The target is a thioredoxin-like fold domain-containing protein from unclassified Candidatus Peregrinibacteria, possibly one domain of a longer chain. The site is mostly loops, flanked by helix and strand residues, and the binder is a nanobody.

Target sequence: MTTFEVISADCPLCRTTLKTLRSAIEKRGCGCKVVEHRCQGDECCEPAKSHDVKAVPTVIRDGKTVHVGKLTQQEAEALLPSR

Starting nanobody: QVQLQESGGGLVQAGGSLRLSCAASERTLSNYAVGWFRQGPGKEREFAAAISRSGDDTYYADSVKGRFTISRDNDKNTVYLQMNSLKPDDTAVYYCAANRTTENGIFIFSRAYDYWGQGTQVTVSS

Predicted complex (target, then binder):
Amino acid sequence: MTTFEVISADCPLCRTTLKTLRSAIEKRGCGCKVVEHRCQGDECCEPAKSHDVKAVPTVIRDGKTVHVGKLTQQEAEALLPSR
Amino acid sequence: QVQLQESGGGLVQAGGSLRLSCAASERTLSNYAVGWFRQGPGKEREFAAAISRSGDDTYYADSVKGRFTISRDNDKNTVYLQMNSLKPDDTAVYYCAANRTTENGIFIFSRAYDYWGQGTQVTVSS
Repeated sequence: MTTFEVISADCPLCRTTLKTLRSAIEKRGCGCKVVEHRCQGDECCEPAKSHDVKAVPTVIRDGKTVHVGKLTQQEAEALLPSR
Repeated sequence: QVQLQESGGGLVQAGGSLRLSCAASERTLSNYAVGWFRQGPGKEREFAAAISRSGDDTYYADSVKGRFTISRDNDKNTVYLQMNSLKPDDTAVYYCAANRTTENGIFIFSRAYDYWGQGTQVTVSS
């Protein structure tokens, strides 16, 4: 089972990225999990520190950073495990 | 290797406006994500606003949202912070910071920025 972690803040780009990733997962039907980690202000949340995240949003798949910044539907679909 | 210079600070009465500028030493600021940070008297430095490399996405601290606007002008190699409805609590040294990146995200963490300006003082009187 594939787990996505999204490092985010309270920002429109982060919310759109989560929506796009979840939409791609639903369309594929892969049973993938999505966990959001929200950081507050300037201070890194613990998951952001452990993955050395510098920008939001950042998408991590199974412990590895796979995307930084704005995520298109096509990019989100490409991040999903192959069949 | 970019050097940043802030300008536009000064003394302003509460309710007033100022526009800060952050100019880069090279004409490649378009390759950088840019943020503004501030440090008030007796306080720790805090995030104020950030703009993505492309300029399409911005993010603001709750304390300035709706009053401050970050923007960039690639022709002038400059990023701006428009500050409206200023309050005495906005009194601080304002720092421009930049991070060279190929990614189009928002850099809200101060530790992510490699280049910092010297700062410009903004003082808001009651």

Numbering is sequential along each chain, with no antibody scheme. All structures and binding effects here are computed predictions, not measurements. Each round is compared with the reference, the best design so far.

Round 1 combines T102R, N104Y and I106L in CDR3, and the modelled interaction gets stronger. L106 keeps the backbone hydrogen bond to target V56 and adds packing against target L13, while neither R102 nor Y104 makes a steady contact. The added hydrophobic contact may help, but the three mutations can't be separated. All are carried forward.

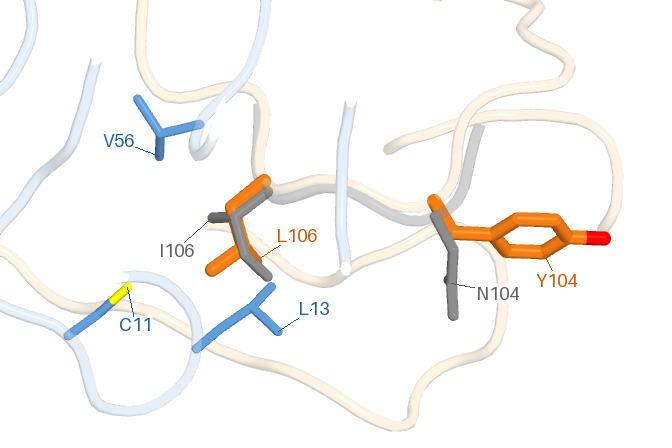
I106L and N104Y near target C11, L13 and V56, with old side chains gray, new ones orange and target residues blue. Here and below, any dashes link polar atoms that lie close in one sampled model; only those that persist from model to model count as bonds in the text.

Round 2 brings F107L, S110N and R111S, also in CDR3, and leaves the modelled interaction much weaker. L107 still lies against target K54 and A55, but N110 keeps only a backbone bond to target D42. S111 loses arginine's salt bridge to target D52 and its hydrogen bonds to the A48 and V53 backbone. These polar losses are plausible causes, and the reference stays.

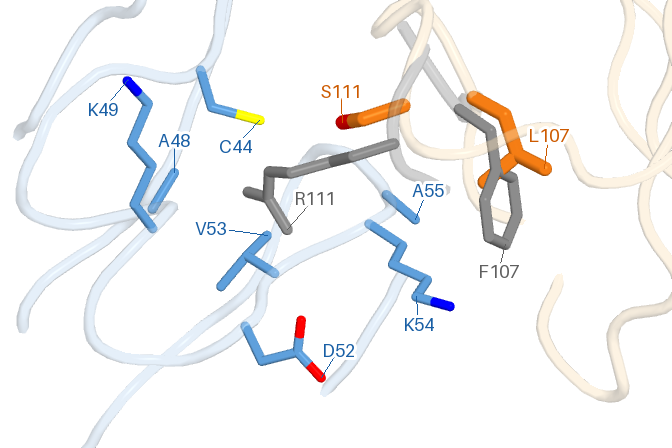
R111S and F107L with target A48, D52, V53, K54 and A55.

With E103M in round 3, the modelled interaction weakens sharply. Both glutamate and methionine rest against target V68 from this CDR3 position, so the contacts don't explain the drop. E103 is retained.

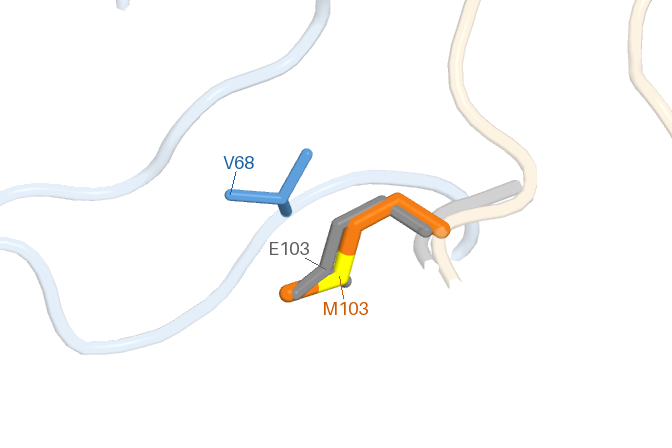
E103M beside target V68.

Round 4 moves to CDR2 with Y59P, which makes the modelled interaction far weaker. Tyrosine covers target A9, D10 and C11, whereas proline has no steady contact, and binder D62 ends up near the like-charged target D10. Proline may also distort the local backbone. It is dropped.

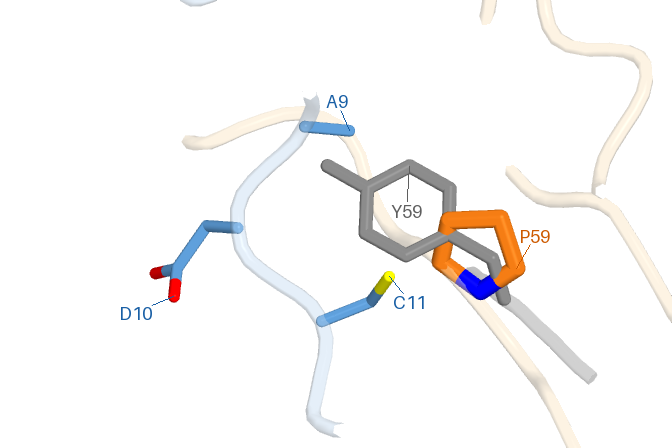
Y59P next to target A9, D10 and C11.

G105A in CDR3, round 5, strengthens the modelled interaction. Like glycine, alanine only grazes target A55, V56 and G69, though it also brushes L13 and V68. Binder Y104 gains a backbone hydrogen bond to target K70, while the salt bridge from binder R111 lapses. The methyl group may steady the loop, and this becomes the reference.

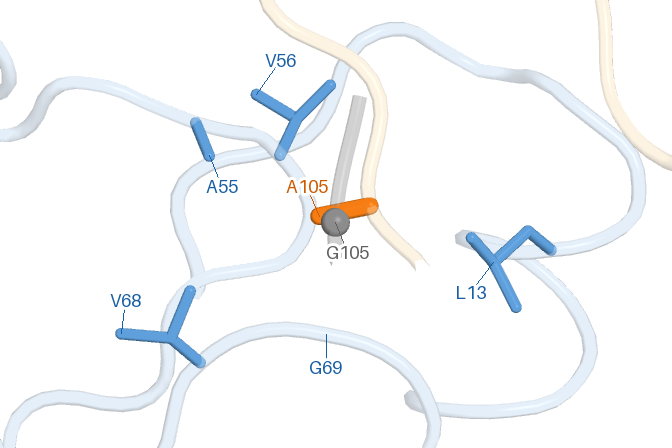
G105A among target L13, A55, V56, V68 and G69.

Round 6 tries A105V, L106I and S110N together, and the modelled interaction is much weaker. V105 presses on target A55 and V68, I106 trades packing on target C11 for V56, and N110 loses serine's side-chain bond to target D42. S110N has now appeared in two large losses, which is suggestive but doesn't isolate it. None of the three is kept.

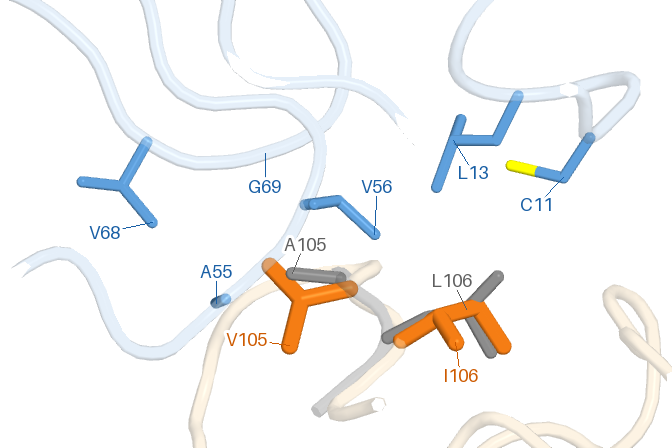
A105V and L106I with target C11, A55, V56 and V68.

Y59F, in round 7, leaves the modelled interaction about the same. The tyrosine touches target A9 in this reference, and phenylalanine covers A9, D10 and C11. The hydroxyl seems dispensable, but with no gain Y59 stays.

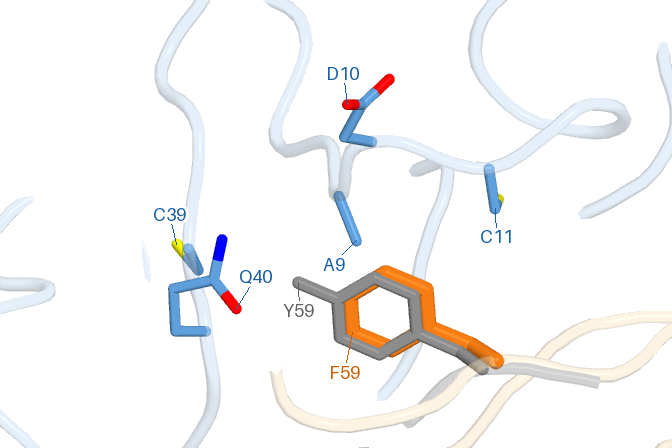
Y59F alongside target A9, D10 and C11.

Round 8 joins T58F in CDR2 with F107G and F109W in CDR3, greatly weakening the modelled interaction. Threonine only skims target C11, and F58 finds no steady partner. G107 gives up most of the packing on target K54 and A55. W109 stays in the pocket around target C39, A48, V53 and V56 and bonds to the G41 backbone, but loses C45. Lost packing, a looser loop or the bulkier ring could each contribute, and the set is discarded.

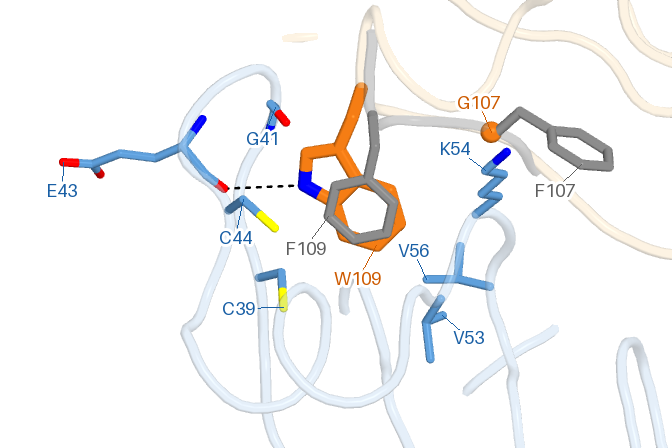
F109W and F107G near target C39, G41, V53, K54 and V56.

For round 9 the mutations are Y104N, I108Y and F109N, and the modelled interaction becomes far weaker. No reliable binding pose emerges, so there are no new contacts to read. In the reference, which stands, I108 and F109 both pack on target C39, G41 and V56. A larger ring at one and a small polar group at the other probably suit that patch poorly.

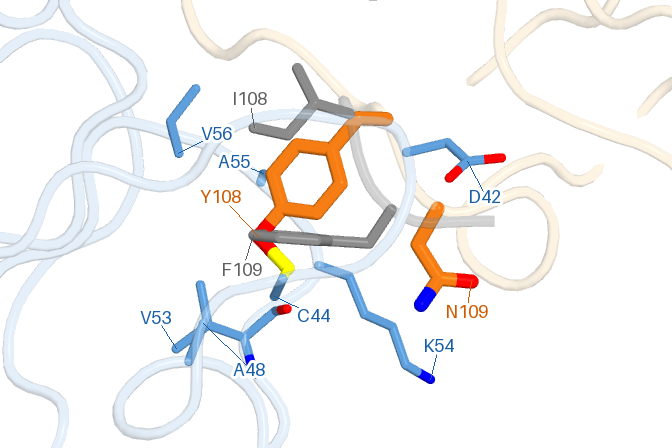
I108Y and F109N with target A48, V53, K54 and V56.

Round 10, Y59Q, makes no real difference to the modelled interaction. Glutamine keeps the contact with target A9, bonds to its backbone and reaches C11, while binder E44 comes near the like-charged target E43. A ring appears unnecessary here, though Y59 remains.

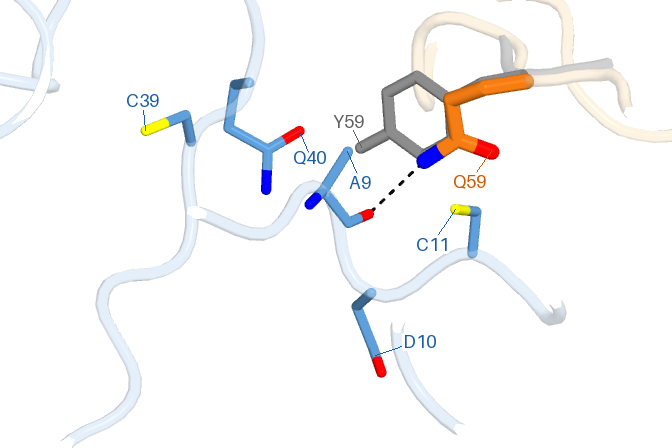
Y59Q by target A9, D10 and C11.

I108S alone, in round 11, weakens the modelled interaction drastically. The complex no longer settles into a trustworthy pose. Serine is presumably too small and polar to replace isoleucine against target C39, G41 and V56, so I108 stays.

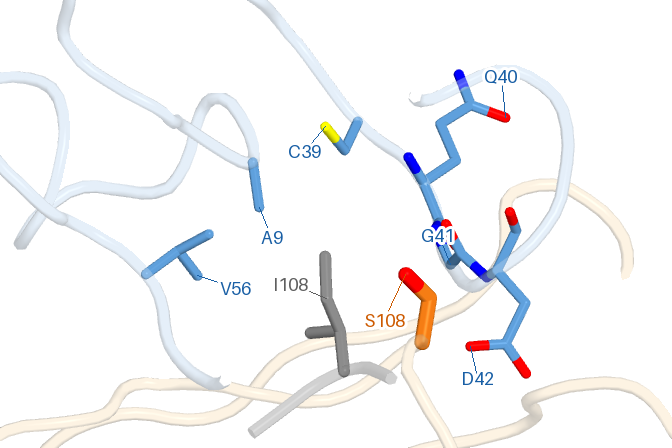
I108S laid onto the earlier design's pose, near target C39, G41 and V56.

Round 12 tests F109Y, and the modelled interaction gets weaker. Tyrosine keeps target G41, V53 and K54 and picks up C44, but loses C39, C45, A48 and V56. Binder I108 also comes off target C39. The hydroxyl likely stops the ring seating in this largely nonpolar pocket, and F109 is kept.

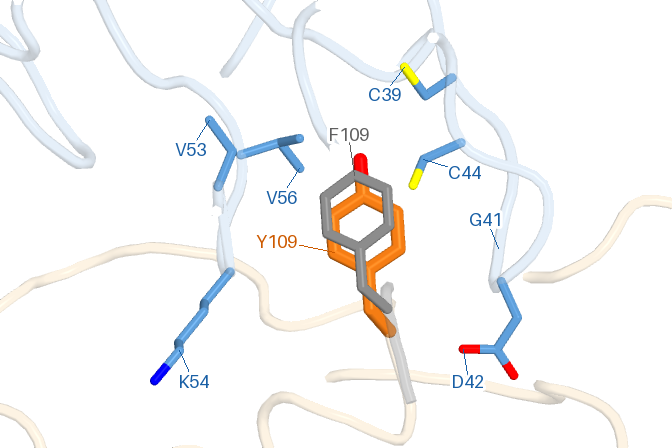
F109Y with target C39, G41, C44, V53, K54 and V56.

With A105V by itself in round 13, the modelled interaction is essentially unchanged. Valine turns a light touch on target A55 into real packing, while binder E103 leaves target V68. This points to the other two mutations, or the combination, as the trouble in round 6. Alanine stays.

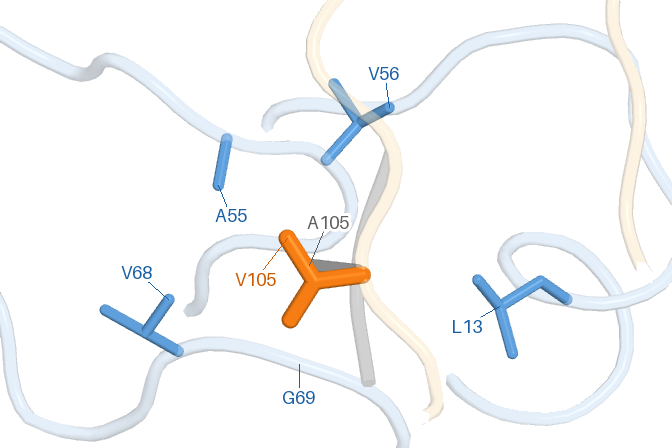
A105V close to target A55, V56 and V68.

Round 14 takes F107L on its own, and the modelled interaction grows stronger. Leucine keeps target A55 and lets go of K54. Binder R102 replaces E103 against target V68, binder Y104 packs on target K70, and binder R111 regains its salt bridge, although binder L106 leaves target C11. The smaller side chain may let the whole loop settle better, so round 2's loss probably came from positions 110 and 111. This is the new reference.

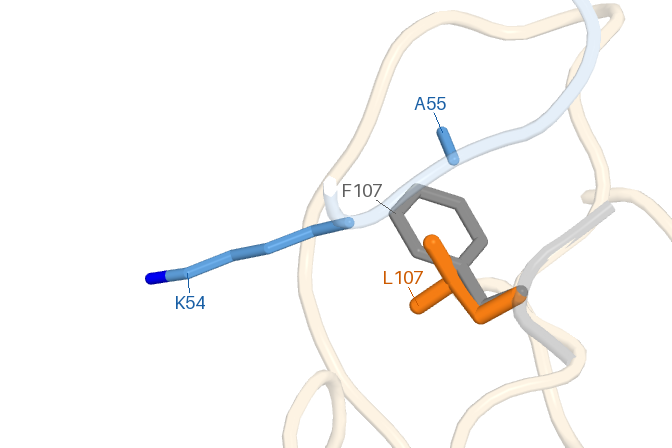
F107L against target K54 and A55.

L106F in round 15 gives a much weaker modelled interaction. The backbone bond to target V56 survives and the ring adds packing on C11, L13 and V56, but binder F109 loses target C45. Despite its extra contacts, the ring may be crowding the loop out of position. Leucine is retained.

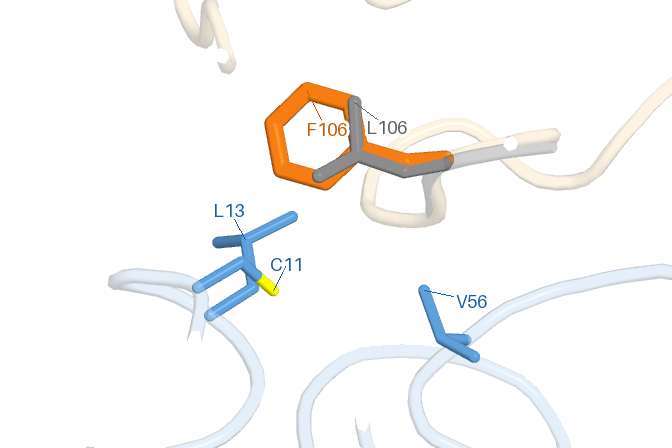
L106F among target C11, L13 and V56.

Round 16 reverts one position with Y104N, and the modelled interaction weakens. Asparagine preserves the backbone bond to target K70 but not the packing. Tyrosine's ring probably helps by lying along the lysine's hydrocarbon stretch, so it stays.

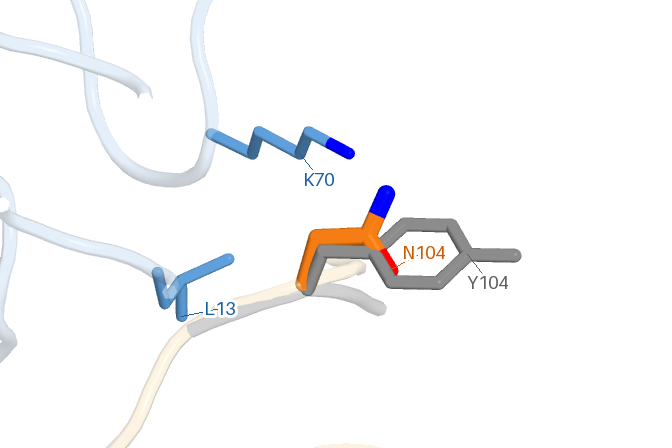
Y104N with target L13 and K70.

R111M, in round 17, makes the modelled interaction far weaker. No dependable pose is found. Methionine has much of arginine's length, but cannot pair with target D52 or donate side-chain hydrogen bonds to the A48 and V53 backbone. That fits the loss seen with serine in round 2, and arginine is kept.

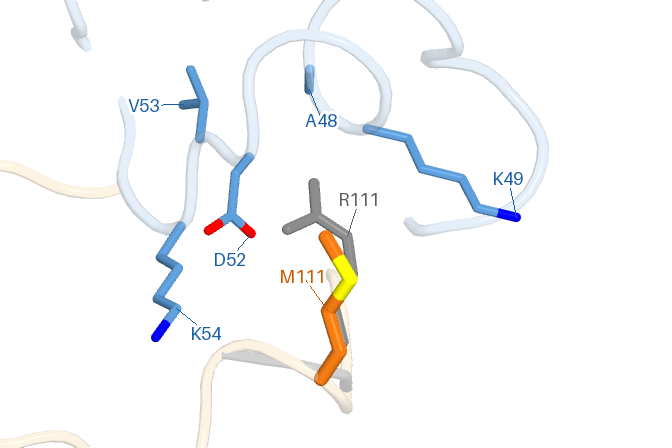
R111M laid onto the earlier design's pose, near target A48, D52 and V53.

The best design overall comes from round 14 and carries T102R, N104Y, G105A, I106L and F107L. Its modelled interaction is far stronger than the starting nanobody's, and its interface is predicted with confidence.

Final nanobody: QVQLQESGGGLVQAGGSLRLSCAASERTLSNYAVGWFRQGPGKEREFAAAISRSGDDTYYADSVKGRFTISRDNDKNTVYLQMNSLKPDDTAVYYCAANRTREYALLIFSRAYDYWGQGTQVTVSS

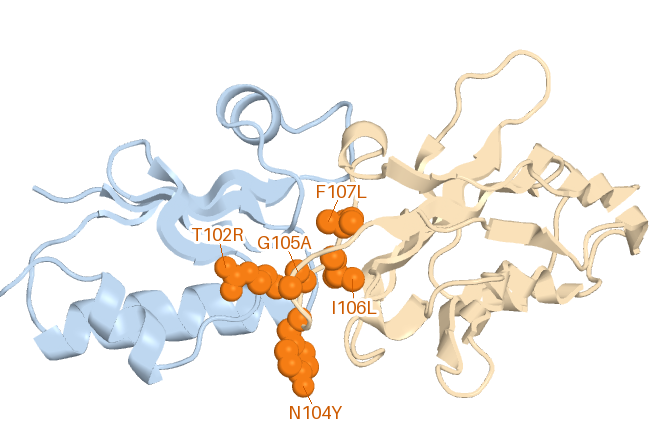
The whole final complex, with the target pale blue, the binder pale orange and side chains that differ from the start as orange spheres.

For this target, the predictions favor a CDR3 with a hydrophobic center and polar anchors on either side. Binder I108 and F109 cover the patch around target C39 and V56. Leucine suits 106, whose backbone bonds to target V56, and also 107, over target A55. On one side, tyrosine at 104 lies against target K70. On the other, arginine at 111 engages target D52 and the nearby backbone, and serine at 110 bonds to target D42, though it is never tested alone.

Alanine or valine works at binder 105, and 59 accepts tyrosine, phenylalanine or glutamine. The predictions argue against proline at 59, methionine at 103, phenylalanine at 106, added polarity at 108 or 109, and replacing the arginine at 111.